# Nanobody design against RdgC

The target was the recombination-associated protein RdgC from Neisseriaceae.

Target sequence: MWFKQLTPFRLPELPDVERLETAIAENWFSSPLGSEWFSEGFYVPVPFGNPVVFKAQKTMLISLRREEKVLPGAAIKHKLDEQVAKIQTTEGRNVGRKEKLELRQAIIDDLLPKALTKSSCTKGLMDKGWLWADTASPKKAENLLTKLREALGGLPAQRPRPLQNPS

Starting nanobody, numbered sequentially: EVQLVESGGGLVQPGGSLRLSCTTSTSLSNLILVGWYRQAPGKQRELVASITRTGKLKYADSMKGRFTISRDNARNTVFLEMNNLTTEDTAVYYCNAVLRLENGFLVAYWGQGTQVTVSS

Structure prediction before any mutation:
């Protein structure tokens, strides 16, 4: 039940809670636009179920939500091949490279707004001079920190080596 | 807990206008974000517009120039002014508010929704 190693970042200067709330609200999640392949934004940490109760006054649980379009390159290629074959059959001509690029872009323009999406989130806990990213992925943890830095206009943070608890 | 009450929905002809209201049971200064979402039949709920506690606005691209979000802090009310409506704007419109609980949790509250129908 305890599954992932948290990724810690040291925060020598914790942001003011009100400033953090403002930054999160100004960078709130919304679904990707029709022309966008993905979007990211802050979101509530638990959309369902019971929230975790924290007693510390300067604790904040945050979540970065990402929503990505599911439109595989193979599906695009299949559509392109069908259109090229139809042109070659009906018009009796080859389709050049420039025309193929234009057809591919038109296919993407048509399909991308209709594509299904998948969502994921990266949770973080700000407490006592630390940001704990709830992920074992260094890439996801660093992305969470990057989005916080962008939202706040800066956030001093350091990735220490993993701590070993003295016993 | 925060209660949200929407009003102002109804039937309107294409090209018409409506003004939706969302009255909150708490001061708007306690809410970090208030927004309007909509859900048309067979579609996912989508953001229409939002306003932060500091007054920063966000609009979905398809609504830009036609819809305006605003607030009246004295009345704890957030408005959505909708102009030049089309049949594609037919949906249930929901008010949404986000605040931080004392335990550090961000939570969202939703209203019951108000129906907007654009029909010729």

All structures and effects on binding described here were computed, not measured.

## CDR2 and CDR3 at the target's surface

For the p.Lys56His and p.Val98Leu variant, predicted affinity declined sharply relative to the parent, here the starting design. In the parent, Lys56 lay against target Glu26 and Val98 against target Trp28. The variant could not be placed reliably, so neither mutation could be singled out.

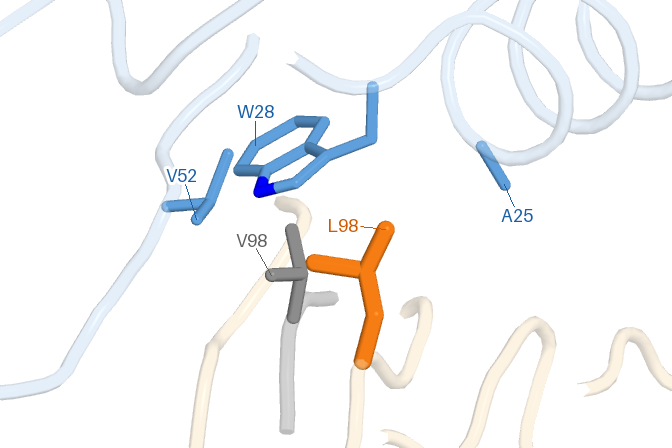
p.Val98Leu beside target Ala25, Trp28 and Val52, with the old side chain gray, the new one orange and target residues blue. Only one of the repeated predictions is pictured each time, with dashes for its possible hydrogen bonds; the text follows the consensus of the predictions, so the two can differ.

With p.Arg53Tyr and p.Arg100Lys, predicted binding went down steeply. Arg53 had formed a salt bridge with target Glu21, while Arg100 had touched target Val17, Glu21 and Met60 and hydrogen-bonded to the Thr59 backbone. No dependable complex emerged. Tyrosine cannot form that salt bridge, and lysine offers fewer hydrogen bonds than arginine, so either may have contributed.

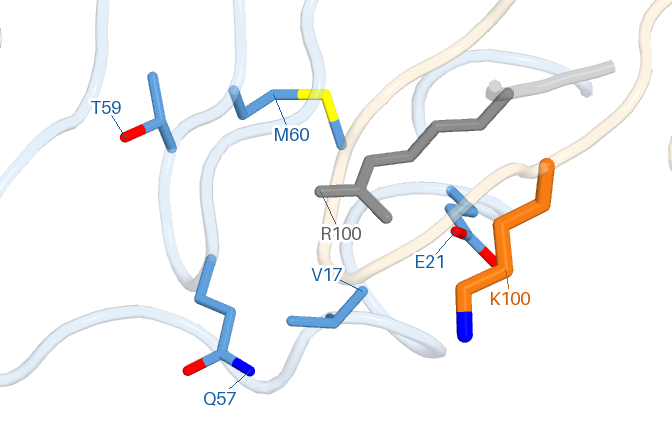
p.Arg100Lys near target Val17, Glu21, Thr59 and Met60.

## The CDR3 tip and CDR1

The pair p.Val98Met and p.Phe105Val was expected to weaken binding greatly. It lengthened a side chain facing target Trp28 and shrank one that had rested on target Pro51, Phe54 and Leu61. The binding mode became uncertain, leaving the cause open.

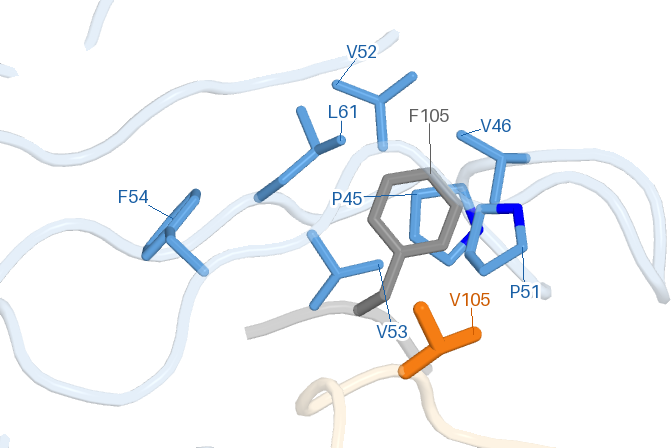
p.Phe105Val among target Pro51, Phe54 and Leu61.

The prediction for p.Leu33Ile with p.Phe105Ile was a large setback. Binder Leu33, in CDR1, had leaned on target Trp28, and Phe105 on the hydrophobic patch around target Phe54. Both replacements were also hydrophobic, yet no trustworthy arrangement was found, which suggested that shape mattered too.

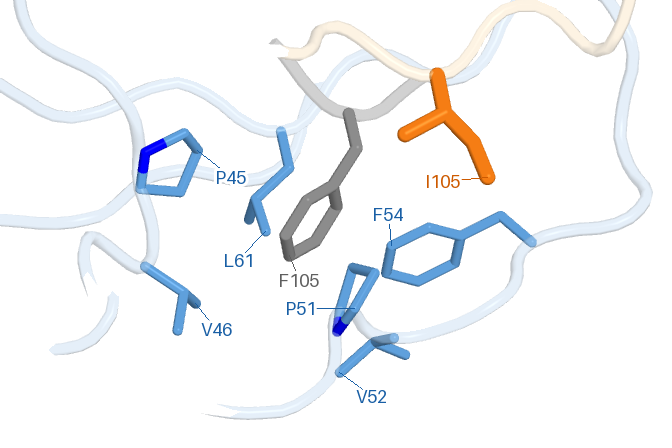
p.Phe105Ile overlaid on the parent's pose, near target Pro51, Phe54 and Leu61.

For the p.Leu33Val and p.Asn103Ile variant, modelled affinity fell steeply. Asn103 had hydrogen-bonded to the backbone of target Val52 and touched Val53 and Phe54. Isoleucine has no side-chain donor, and valine offers less reach toward target Trp28, but the placement was too uncertain to test either explanation.

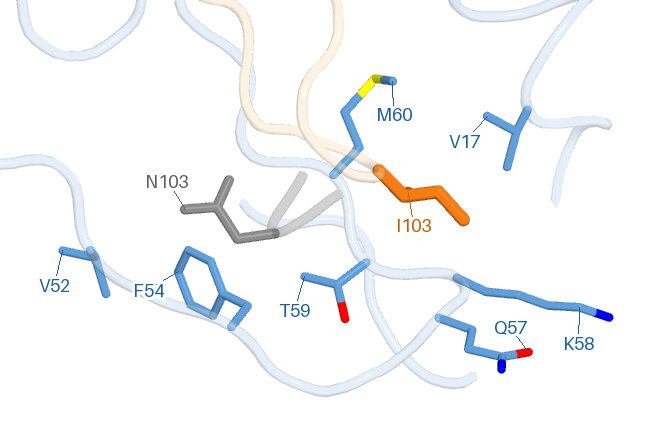
p.Asn103Ile overlaid on the parent's pose, near target Val52, Phe54 and Thr59.

With p.Asn103Tyr and p.Phe105Pro, computed binding dropped far below the parent's. Both original residues had contacted target Phe54, and the variant had no settled position. Proline restricts the backbone and may have distorted the loop beside Gly104, whose backbone had paired with target Leu61.

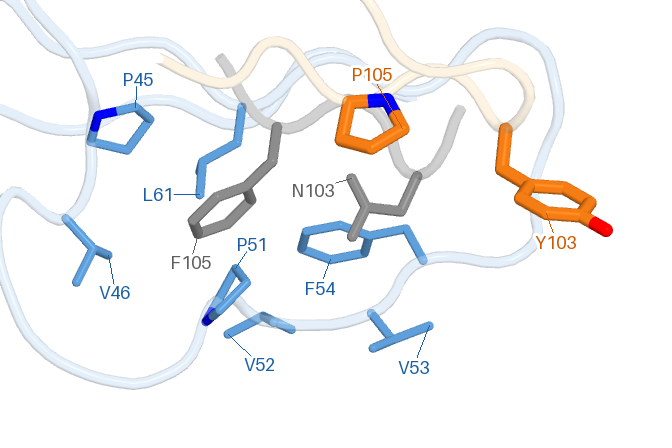
p.Phe105Pro and p.Asn103Tyr overlaid on the parent's pose, near target Pro51, Val52, Phe54 and Leu61.

Combining p.Leu33Phe and p.Asn103Arg was expected to impair binding severely. Larger side chains replaced those facing target Trp28 and the stretch from Val52 to Phe54. Crowding was plausible, although no reliable structure was available to show it.

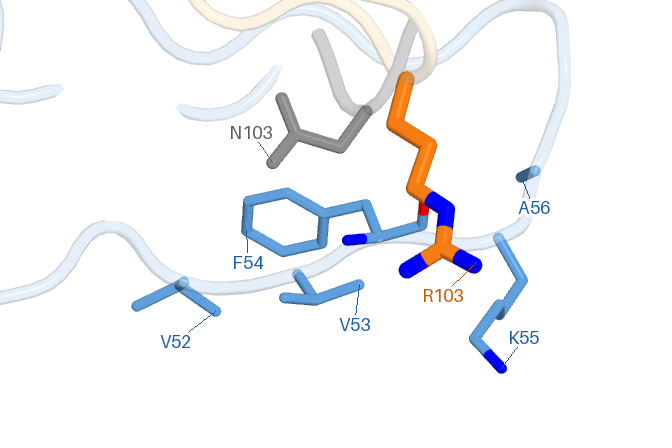
p.Asn103Arg overlaid on the parent's pose, beside target Val52 through Ala56.

## Around target Trp28

In summary, p.Lys58Phe with p.Val98Glu was a major predicted setback. Lys58 had hydrogen-bonded to target Ser30 and the Trp28 backbone, which a phenylalanine side chain cannot do. Glutamate put a charge where Val98 had met the target's Trp28 ring, a likely cost, though the variant's placement was unresolved.

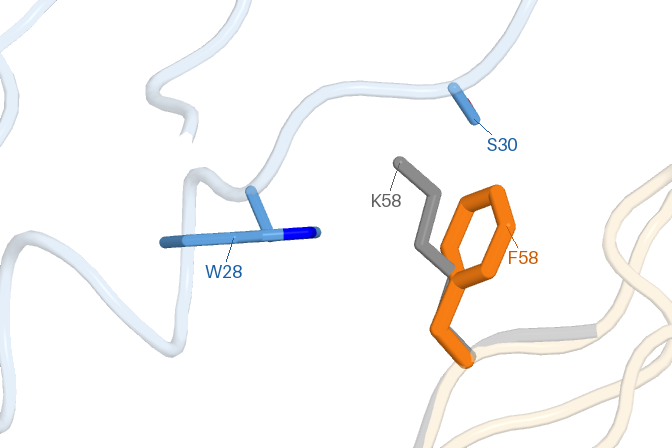
p.Lys58Phe overlaid on the parent's pose, beside target Trp28 and Ser30.

For the p.Val98Pro and p.Leu106Phe variant, predicted affinity declined. Pro98 kept target Trp28 and added Val44. Leu106 had only grazed the groove around target Ile24, Trp28 and Val44, whereas Phe106 pressed against Glu21 and Ile24. Elsewhere, binder Tyr37 gained a hydrogen bond to target Trp28, but Lys58 lost its bond to target Ser30 and Arg100 left target Met60. These mixed changes did not clearly explain the decline, and the starting design remained the parent.

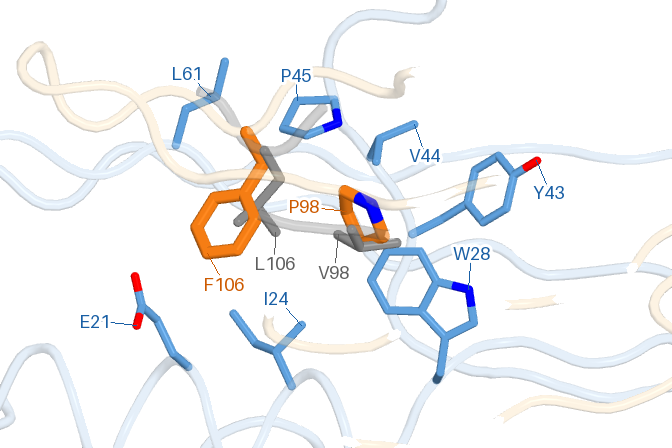
p.Leu106Phe and p.Val98Pro among target Glu21, Ile24, Trp28 and Val44.

## Target Phe54 and the acidic helix

With p.Asn103Gly and p.Phe105Ile, predicted binding went up. Gly103 gave up the hydrogen bond to target Val52 and only brushed Phe54, Ala56 and Thr59. Ile105 sat against target Pro45 and Pro51, instead of Pro51, Phe54 and Leu61. The contacts alone did not account for the gain; a more flexible, less bulky tip may have seated better. Since Ile105 had fared badly alongside Ile33, its partner mutation evidently mattered. This variant became the parent.

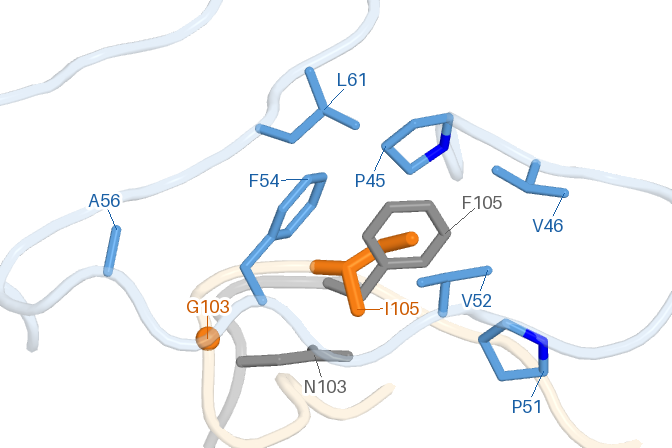
p.Phe105Ile and p.Asn103Gly near target Pro45, Pro51, Phe54 and Ala56.

The pair p.Lys56Phe and p.Gly103Asn was expected to leave binding about as it was. Phe56 lay against target Glu26 as lysine had, suggesting that this contact did not need a charge. Asn103 touched target Phe54, as did Ile105, while Lys58 lost its bond to target Ser30. Glycine thus appeared dispensable at 103 in this setting. The parent was kept.

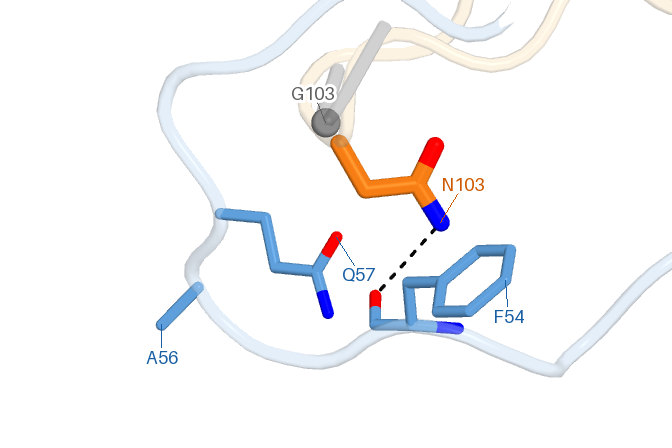
p.Gly103Asn beside target Phe54, Ala56 and Gln57.

The prediction for p.Arg53Lys with p.Val107Ala was a neutral change. Lys53 preserved the salt bridge with target Glu21, so either basic residue seemed adequate. Ala107 lost valine's contact with target Pro51 and merely skimmed Val44, while Ile105 picked up target Phe54. Neither mutation was carried forward.

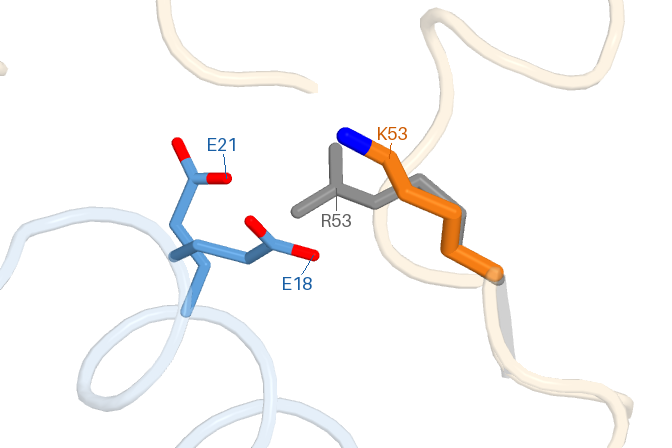
p.Arg53Lys beside target Glu18 and Glu21.

For the p.Arg100Trp and p.Gly103Trp variant, modelled affinity declined. Trp100 covered target Glu21, Ile24, Met60 and Ile62, but gave up the Val17 contact and the salt bridge that Arg100 made with Glu21 in this parent. Trp103 reached target Val52 and Lys55. The added bulk perhaps failed to repay the lost charge pair, and the parent stayed.

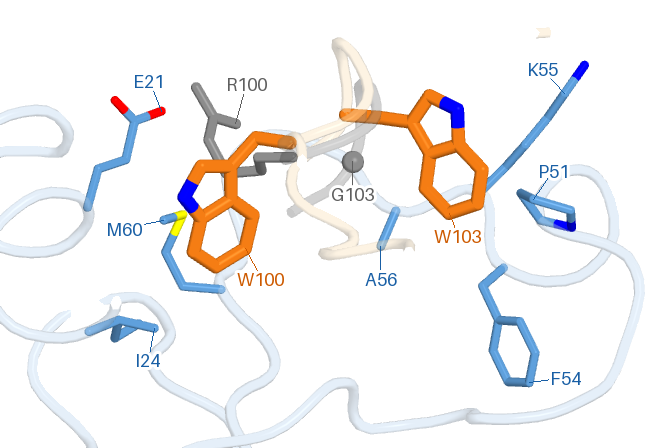
p.Arg100Trp and p.Gly103Trp near target Glu21, Ile24, Lys55 and Met60.

## Between the target's helix and strand

With p.Lys58Asn and p.Gly104Phe, computed binding went up. Gly104 had offered only a backbone hydrogen bond to target Leu61. Phe104 kept it, added another to target Thr59, and nestled among Val17, Leu20, Glu21, Ile24, Met60 and Ile62. Asn58 lost the bond to target Ser30 and made no lasting contact, and binder Ile32 left target Ala25. Filling this largely hydrophobic pocket was the likelier source of the gain, although the mutations were not separated. Both entered the new parent.

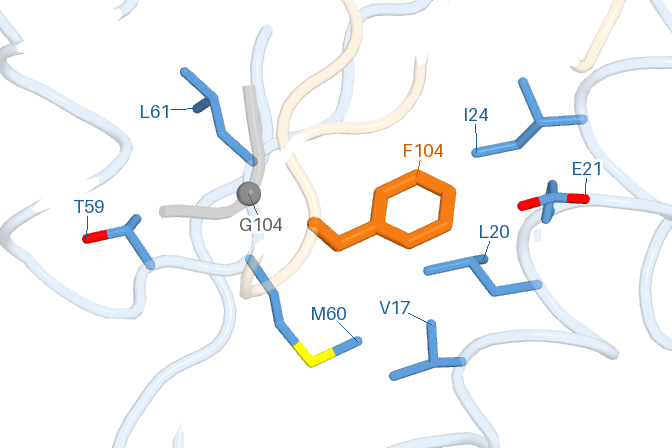
p.Gly104Phe among target Val17, Leu20, Ile24, Thr59, Met60 and Leu61.

Reverting two positions, with p.Phe104Gly and p.Ile105Phe, was expected to weaken binding greatly. Gly104 retained only the backbone bond to target Leu61. Phe105 touched target Pro51 and Leu61, where Ile105 had touched Phe54. Arg100 and Leu106 moved onto target Met60, and Leu106 left target Trp28. These neighbours apparently could not replace the ring in the pocket.

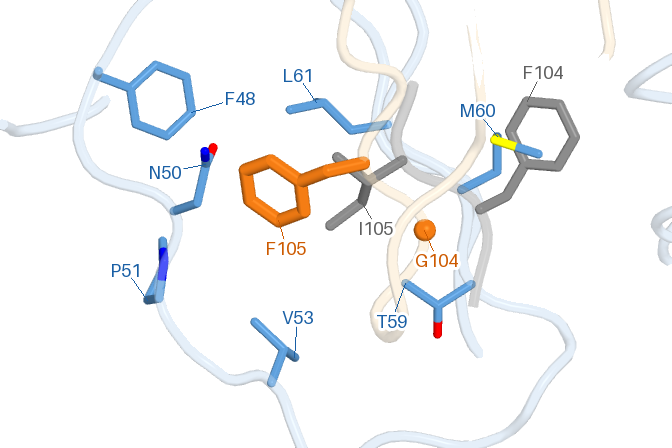
p.Phe104Gly and p.Ile105Phe near target Pro51, Thr59, Met60 and Leu61.

In summary, p.Leu101Gly with p.Phe104Gly was a predicted setback. Leu101 had been only in light contact with target Pro51 and Lys55, and Gly101 had no steady partner. Gly104 again lost the pocket contacts and the bond to target Thr59, while Arg100 regained target Met60. Two declines sharing this reversion supported a role for Phe104, and the milder loss here hinted that Ile105 helped.

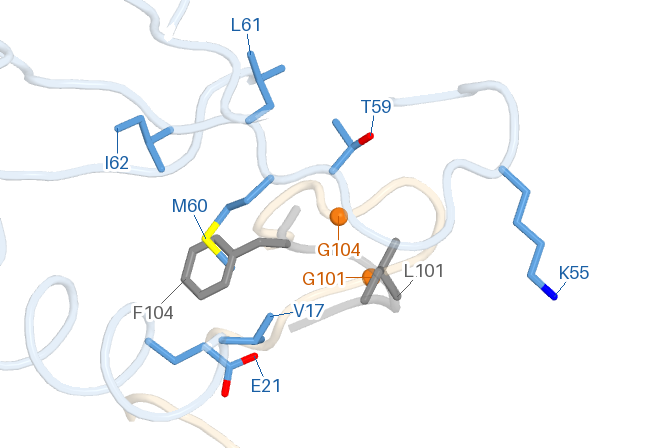
p.Phe104Gly and p.Leu101Gly near target Val17, Lys55, Met60 and Ile62.

For the p.Phe104Leu and p.Ile105Pro variant, predicted affinity fell sharply. The parent's residues had occupied the pocket and contacted target Phe54, respectively, but the variant could not be positioned with confidence. Leucine may have underfilled the pocket, or proline may have upset the neighbouring backbone pairing. The parent was retained.

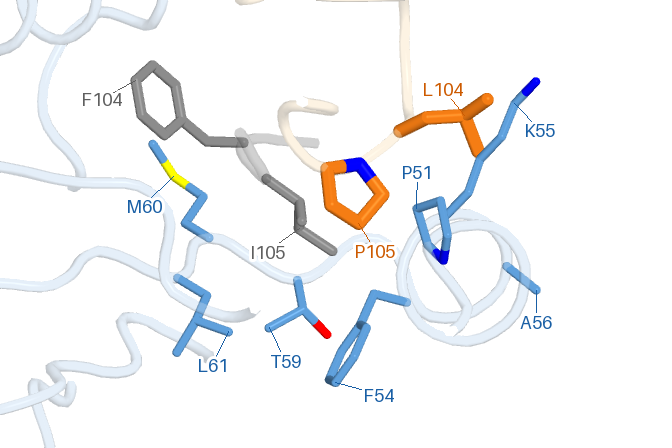
p.Phe104Leu and p.Ile105Pro overlaid on the parent's pose, near target Phe54, Thr59, Met60 and Leu61.

## What the target wants

The best design carried p.Lys58Asn, p.Asn103Gly, p.Gly104Phe and p.Phe105Ile. It was predicted to bind far better than the start, with a confidently modelled interface.

Its sequence: EVQLVESGGGLVQPGGSLRLSCTTSTSLSNLILVGWYRQAPGKQRELVASITRTGKLNYADSMKGRFTISRDNARNTVFLEMNNLTTEDTAVYYCNAVLRLEGFILVAYWGQGTQVTVSS

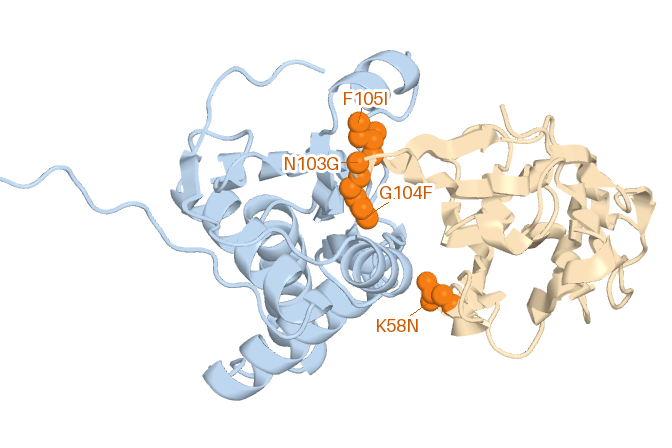
The whole final complex, with the target pale blue, the binder pale orange and side chains that differ from the start as orange spheres.

The predictions favored a CDR3 that pairs its backbone with target Thr59 and Leu61 and places phenylalanine at 104 in the pocket lined by target Val17, Leu20, Ile24, Met60 and Ile62. Beside it, they favored isoleucine at 105 against target Phe54 and a small residue, glycine or asparagine, at 103.

They also favored positive charge facing target Glu21, from arginine at 100 and arginine or lysine at 53. Binder Leu33, Val98 and Leu106 supplied aliphatic cover for target Trp28. Binder positions 56 and 107 looked more tolerant, and the hydrogen bonds of Lys58 were expendable.

Changes to avoid, on these predictions, were emptying the pocket at 104, proline at 105, bulk at 103, removing the charge at 53 or 100, and replacing binder Leu33 or Val98. Every variant carried two mutations, so these cautions apply most firmly to the combinations tried.